The target is the putative HNH nuclease YajD.

Target sequence: MARKVCASAGCRNITTKRFCSQCQIKVDIRDKESAKKRAKKSAKRYDPKYQAFYKSPEWKALRERKIKQEPLCETCKDNGFIREGQDVDHVIEIKDDFSLRLDITNLRTLCRSCHVHKTVKVRKAREEKNVGRMGW

Starting minibinder sequence: QNLNRKSYVTPAQLRTGLDIMYRIYKRTGDPEFAIRTLLEILEIYNRRARPGERLIPVTAREARRRGLEEIARRQ

The predicted pose of the binder on its target:
Amino acid sequence: MARKVCASAGCRNITTKRFCSQCQIKVDIRDKESAKKRAKKSAKRYDPKYQAFYKSPEWKALRERKIKQEPLCETCKDNGFIREGQDVDHVIEIKDDFSLRLDITNLRTLCRSCHVHKTVKVRKAREEKNVGRMGW
Amino acid sequence: QNLNRKSYVTPAQLRTGLDIMYRIYKRTGDPEFAIRTLLEILEIYNRRARPGERLIPVTAREARRRGLEEIARRQ
Repeated sequence: MARKVCASAGCRNITTKRFCSQCQIKVDIRDKESAKKRAKKSAKRYDPKYQAFYKSPEWKALRERKIKQEPLCETCKDNGFIREGQDVDHVIEIKDDFSLRLDITNLRTLCRSCHVHKTVKVRKAREEKNVGRMGW
Repeated sequence: QNLNRKSYVTPAQLRTGLDIMYRIYKRTGDPEFAIRTLLEILEIYNRRARPGERLIPVTAREARRRGLEEIARRQ
């Protein structure tokens, strides 16, 4: 059983495991906090009001109308590429302004790839805002 | 619209435009909507034409004819 330096940055404790017991406690606390944040975000995403909207016949009709109006991915088209639209997305998300949920000018048609990319980008931007990254 | 307006595209781009048009037709059941989308696709290709590519002229009239033919052939 090899003794080694704790893997935590700046720690010089000797251990037989990846982290010494002091650093393992910090890692466990951090992991629990991360799991709690993920659970809170997941619960927020499943708010019954927003889930019900995406199942509504009003939304389904508007989505079909938007795709008929704009059948190509708008992000790809803006970048000079052609891709079939597969998803319809809100520019201003319904959780940010529910009154715009049925405004067709607040919709974009996206291919699957651009929709996934936008979802990741929006999530990262919210995380930066919640951390208070705007100095001053 | 102007049925004599030309889009300069490669043969591969025309084939791609027809394929996308057909998928939109299958999804919507609307041949006129699908053909309008074909014309938009060709216009986009035309604006992005690269030097040195071998381009063919396709009028809106010919694109419409090819689109309707594609729908009939694959139906």

All structures and binding effects described here are predicted by computer, and none has been measured in a laboratory.

## Step 1: R23->N

Problem: Binder R23 sits in helix 1, with no assignable contacts because the starting design has no reliable placement on the target. What does R23->N do?

Solution: The variant is a poorer predicted binder than the start, and its placement is also uncertain. Losing arginine's reach or positive charge may be the cost.

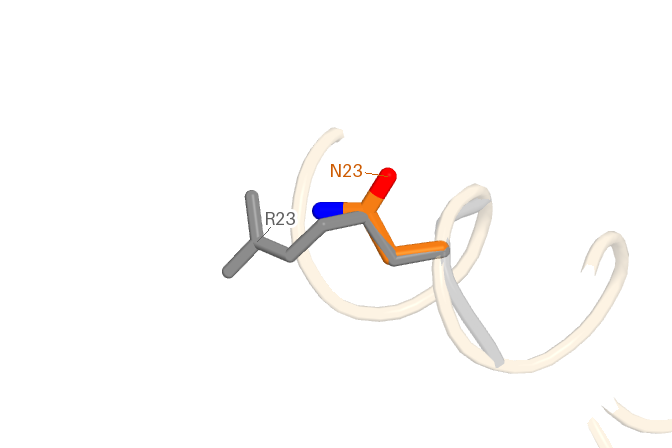
R23->N, with the old side chain in gray, the new in orange and the old binder laid onto the new pose; target residues would be blue, but none is close enough to draw. Throughout, dashed lines are the polar contacts of just the one model drawn; the text follows the consensus of the predictions, so the two can differ.

## Step 2: R48->N

Problem: Binder R48, in helix 2, has no known partner. How does the shorter, neutral side chain of R48->N fare?

Solution: As a predicted binder it is about level with the start, which is kept. No dependable pose emerges to show what either side chain does.

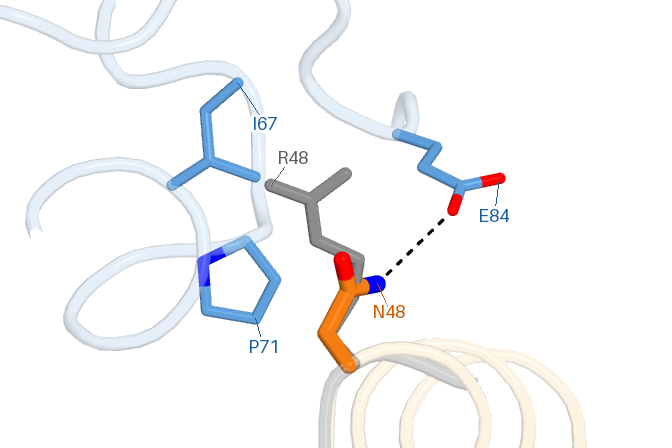
R48->N with target I67, P71 and E84, the old binder laid onto the new pose.

## Step 3: I41->Y

Problem: Binder I41 is a branched hydrophobic residue in helix 2, its contacts unresolved. What happens when I41->Y puts an aromatic ring there?

Solution: This gives a poorer predicted binder than the start. The docking stays uncertain, so a badly fitting ring is only a possible explanation.

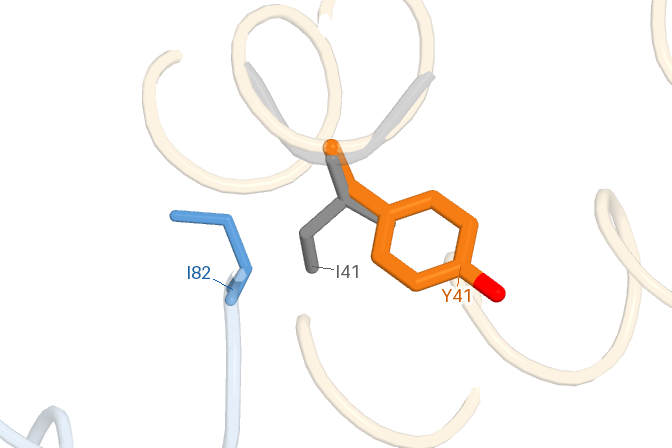
I41->Y with target I82, the old binder superposed on the new pose.

## Step 4: R36->K

Problem: R36->K keeps the positive charge at a binder helix 2 position whose partners are unclear. Are the two residues interchangeable?

Solution: With lysine, the design is a poorer predicted binder than the start. There is no trustworthy interface to explain why, but charge alone does not seem to decide it.

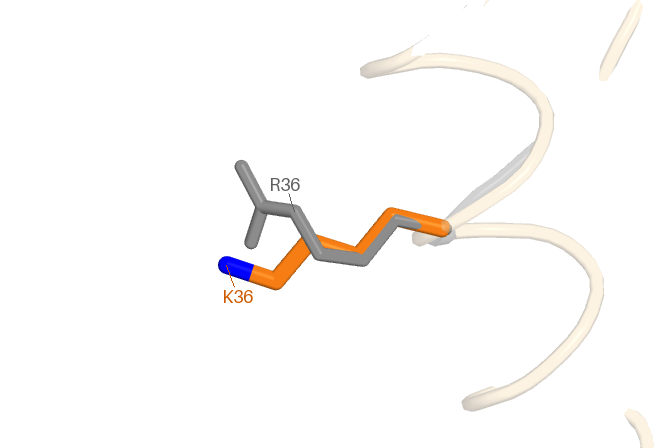
R36->K, the old binder laid onto the new pose, with no target residue close enough to draw.

## Step 5: R36->P

Problem: At the same unresolved binder position, R36->P removes both the charge and a backbone hydrogen bond donor. How does the design respond?

Solution: It is neither a better nor a poorer predicted binder to any clear degree, and the start stays. Its placement remains doubtful. Proline may be tolerated this early in a helix, though that does not explain why it outperforms lysine.

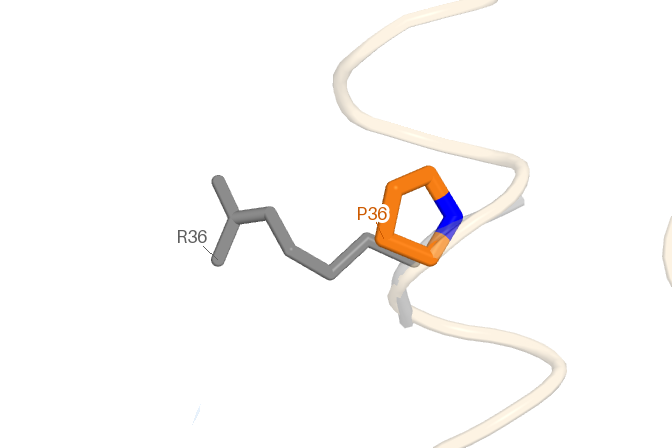
R36->P, the old binder overlaid on the new pose, with no target residue in drawing range.

## Step 6: I44->D

Problem: Binder I44, in helix 2, has no established contacts. What follows when I44->D replaces its hydrocarbon with an acid?

Solution: The result is a comparable predicted binder to the start and is not carried forward. D44 does rest against target I82, but a charged group is a poor match for isoleucine, which may be why the contact brings no gain.

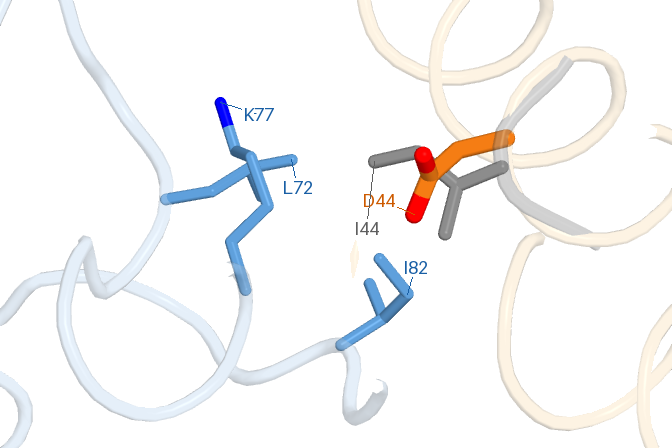
I44->D with target L72, K77 and I82.

## Step 7: I41->W

Problem: I41->W places the largest aromatic side chain in binder helix 2, where isoleucine's partners are still undefined. What does the added bulk do?

Solution: Tryptophan makes a poorer predicted binder than the start, without a settled pose. Taken with tyrosine, it suggests that large, rigid rings do not suit this position.

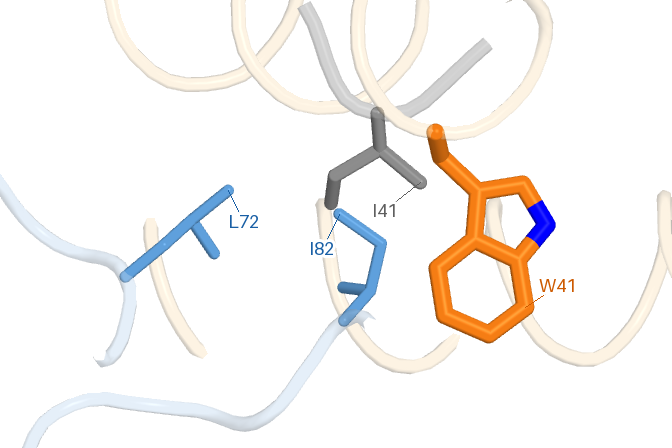
I41->W with target L72 and I82.

## Step 8: F33->M

Problem: Binder F33 lies early in helix 2, with no contacts that can be trusted. What comes of F33->M, which trades a ring for a flexible chain?

Solution: A poorer predicted binder than the start results. Its position on the target is unresolved too, so contacts offer no reason.

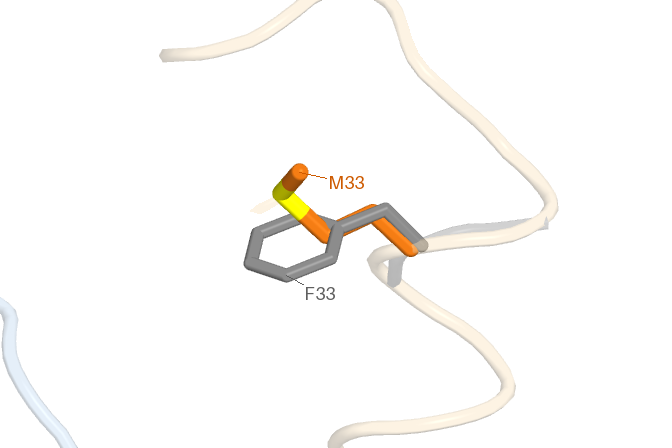
F33->M, the old binder laid onto the new pose, with no target residue near enough to show.

## Step 9: R27->K

Problem: Binder R27, in helix 1, has no assignable partner. Does the conservative change R27->K matter?

Solution: It does: the variant is a poorer predicted binder than the start. No reliable pose appears, but lysine offers fewer hydrogen bond donors than arginine, which could account for the loss.

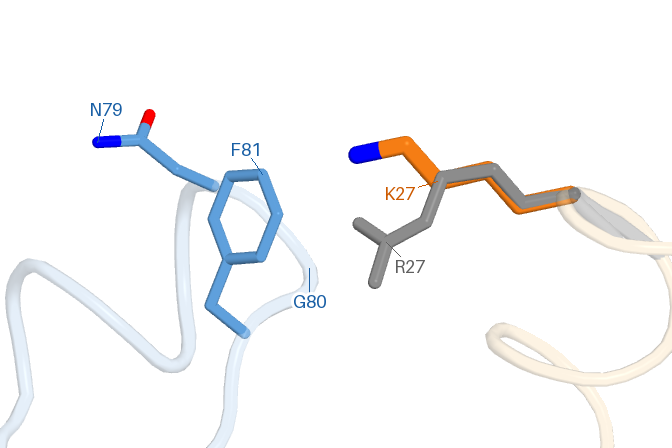
R27->K with target N79, G80 and F81, the old binder superposed on the new pose.

## Step 10: I41->N

Problem: With the contacts of binder I41 still unknown, I41->N makes this helix 2 position small and polar. How does that compare?

Solution: Asparagine also yields a poorer predicted binder than the start, again with uncertain docking. The position may need hydrophobic character as well as a suitable shape.

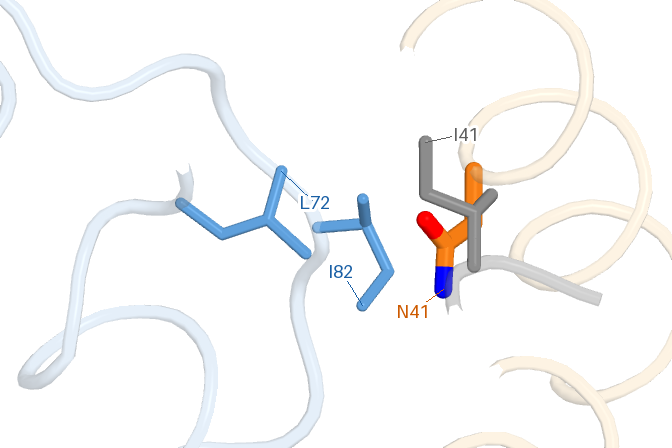
I41->N with target L72 and I82.

## Step 11: E40->Q

Problem: E40->Q removes a negative charge from binder helix 2 while keeping nearly the same shape. The glutamate's partners are undetermined, so does its charge count?

Solution: The neutral version is a poorer predicted binder than the start. It cannot be placed with confidence, but the similar shapes suggest that the charge is useful.

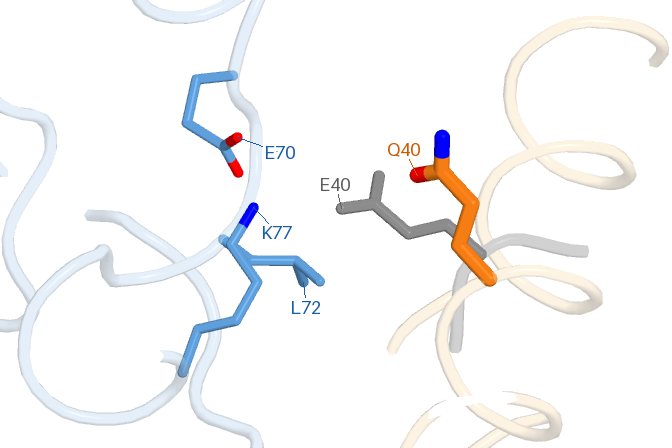
E40->Q with target E70, L72 and K77.

## Step 12: I41->M

Problem: I41->M replaces the same helix 2 isoleucine, still without defined contacts, with an unbranched hydrophobic chain. How does the binder fare?

Solution: It is a far better predicted binder and becomes the best design so far. M41 nestles against target L72 and I82. Methionine probably has the reach and flexibility to fit this nonpolar pair, where isoleucine is shorter and branched, the rings too bulky and asparagine too polar.

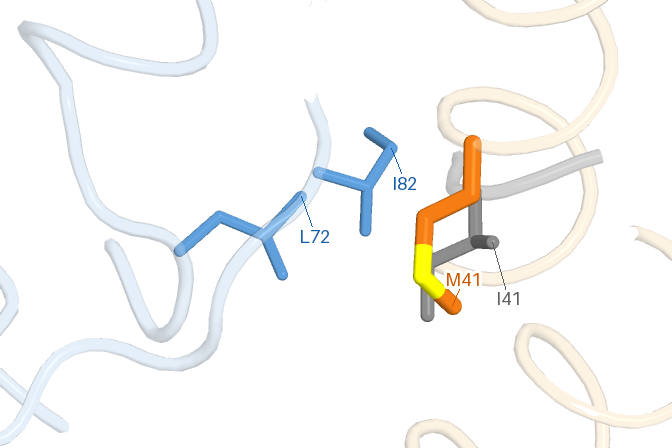
I41->M with target L72 and I82.

## Step 13: K26->L

Problem: In the design carrying M41, binder K26 in helix 1 makes no consistent contact with the target. What does K26->L do?

Solution: The two are roughly equal predicted binders, so K26 stays. Leucine finds no lasting partner either, and its hydrophobic surface presumably goes unused.

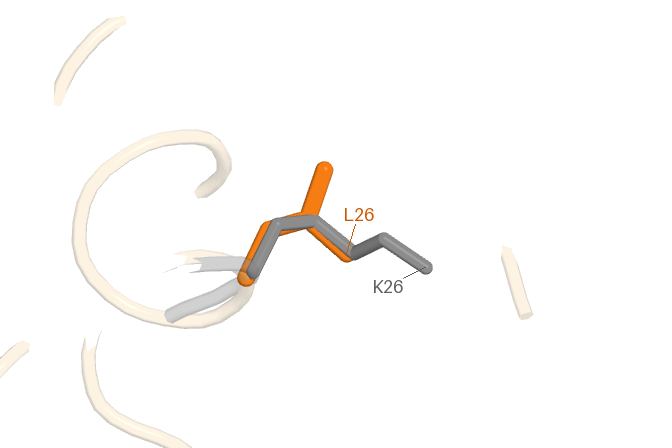
K26->L, with no target residue close enough to draw.

## Step 14: I20->V

Problem: Binder I20, in helix 1, lies against target E84. What is the effect of I20->V, which trims away one carbon?

Solution: The variant is a far poorer predicted binder than the best design so far. V20 loses the E84 contact and only grazes target L72 and I82. The switch of neighbors suggests that the shorter side chain loosens or shifts the fit.

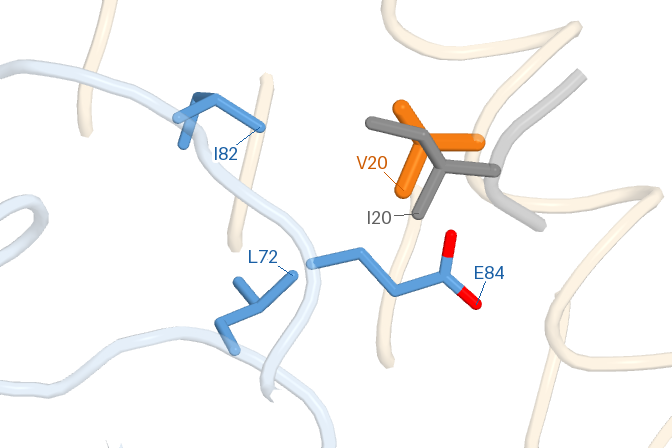
I20->V with target L72, I82 and E84.

## Step 15: R23->M

Problem: In the best design so far, binder R23 reaches from helix 1 to lie along target E84 and form a salt bridge with it. What happens with R23->M, which is long but uncharged?

Solution: Methionine makes a far poorer predicted binder, and the design no longer docks reliably. The lost charge pair is the likely cause.

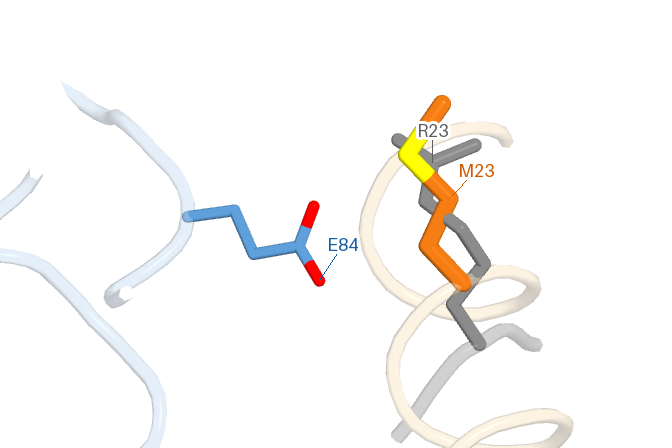
R23->M with target E84.

## Step 16: R23->Y

Problem: R23->Y offers a ring and a hydroxyl in place of the binder arginine that pairs with target E84. How does that exchange work out?

Solution: This too is a far poorer predicted binder than the best design so far, with no dependable pose. Asparagine, methionine and tyrosine all lack a positive charge, which points to the salt bridge as the important feature.

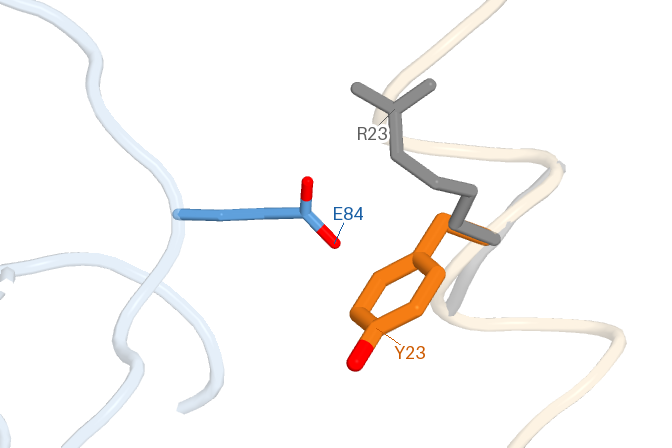
R23->Y with target E84, the variant laid onto the earlier design's pose.

## Step 17: E53->D

Problem: Binder E53 sits in a loop and has no regular contact with the target. Does shortening it through E53->D make a difference?

Solution: Yes, the variant is a better predicted binder, and D53 joins M41 in the best design so far. D53 has no persistent target partner either, so contacts do not explain the gain. An effect on the loop's shape is possible.

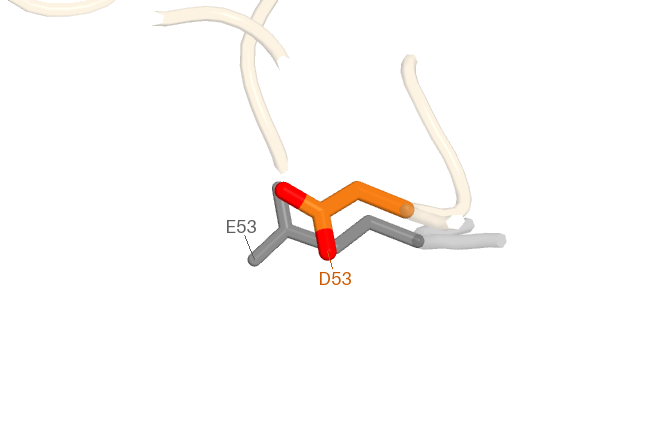
E53->D, with no target residue near enough to show.

## Step 18: I24->W

Problem: Binder I24, in helix 1, rests on target P71. What does I24->W do by setting a large ring beside that proline?

Solution: It produces a far poorer predicted binder than the best design so far, and the placement becomes uncertain. Aromatic rings often stack well on proline, but there is probably too little room here.

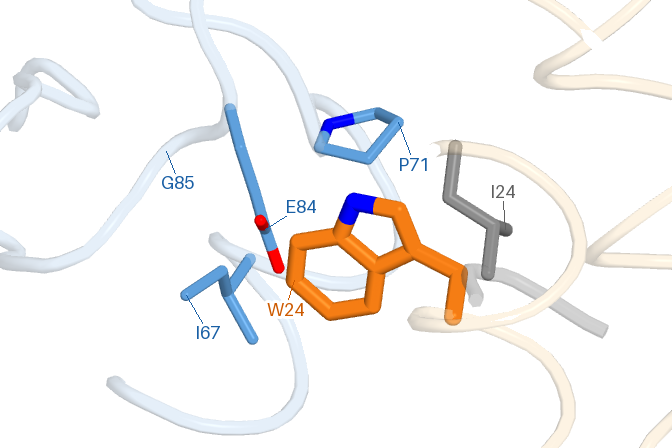
I24->W with target I67, P71, E84 and G85.

## Step 19: F33->V

Problem: In the best design so far, binder F33 in helix 2 touches target K68 and P71. How does the smaller side chain of F33->V fare?

Solution: Valine gives a better predicted binder and is kept. V33 retains target K68 and gives up P71, which binder T37 now meets. Binder R27 and R36 gain hydrogen bonds to the backbone of target G85 and K68, respectively. A compact residue may let both helices settle closer. That would fit the loss with the longer methionine, although that change was made in the starting design.

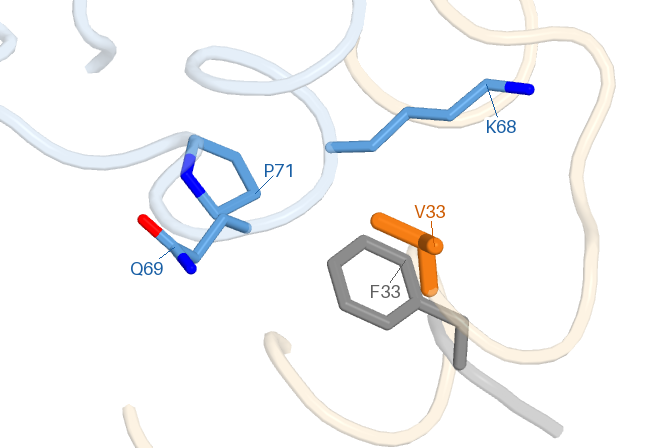
F33->V with target K68, Q69 and P71.

## The best design overall

The best design carries I41->M, E53->D and F33->V. It is a far better predicted binder than the start, and its interface is modelled with confidence.

Final sequence: QNLNRKSYVTPAQLRTGLDIMYRIYKRTGDPEVAIRTLLEMLEIYNRRARPGDRLIPVTAREARRRGLEEIARRQ

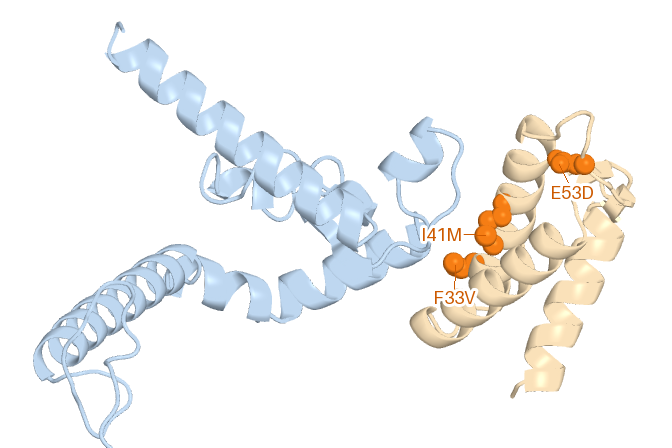
The whole final complex, with the target in pale blue, the binder in pale orange and the side chains that differ from the start as orange spheres.

## What YajD wants from a binder

The predictions favor closely fitted nonpolar side chains over target P71, L72 and I82. Binder position 41 does best with a flexible methionine spanning L72 and I82, and position 33 with a compact valine against target K68. Isoleucine is preferred to valine at binder position 20 and to tryptophan at 24. In the final model, binder T28, T37, I44 and Y45 extend the packing, though their individual value is not established.

Around this patch, the predictions favor charged side chains. The clearest case is binder R23, paired with target E84. Binder E40 forms a salt bridge with target K77, and binder R27 hydrogen bonds to the backbone of target G85 and Q86. Both outperform their close substitutes in the starting design, even though the final model puts them near like charges, target E70 and R63 respectively. Binder R36 and R48 reach the backbone of target K68 and G80, with less evidence that arginine is required.

The changes to avoid, going by these predictions, are neutral residues at binder positions 23 and 40, bulky rings at 24 and 41, a small polar residue at 41, a shorter side chain at 20, and lysine in place of arginine at 27 or 36.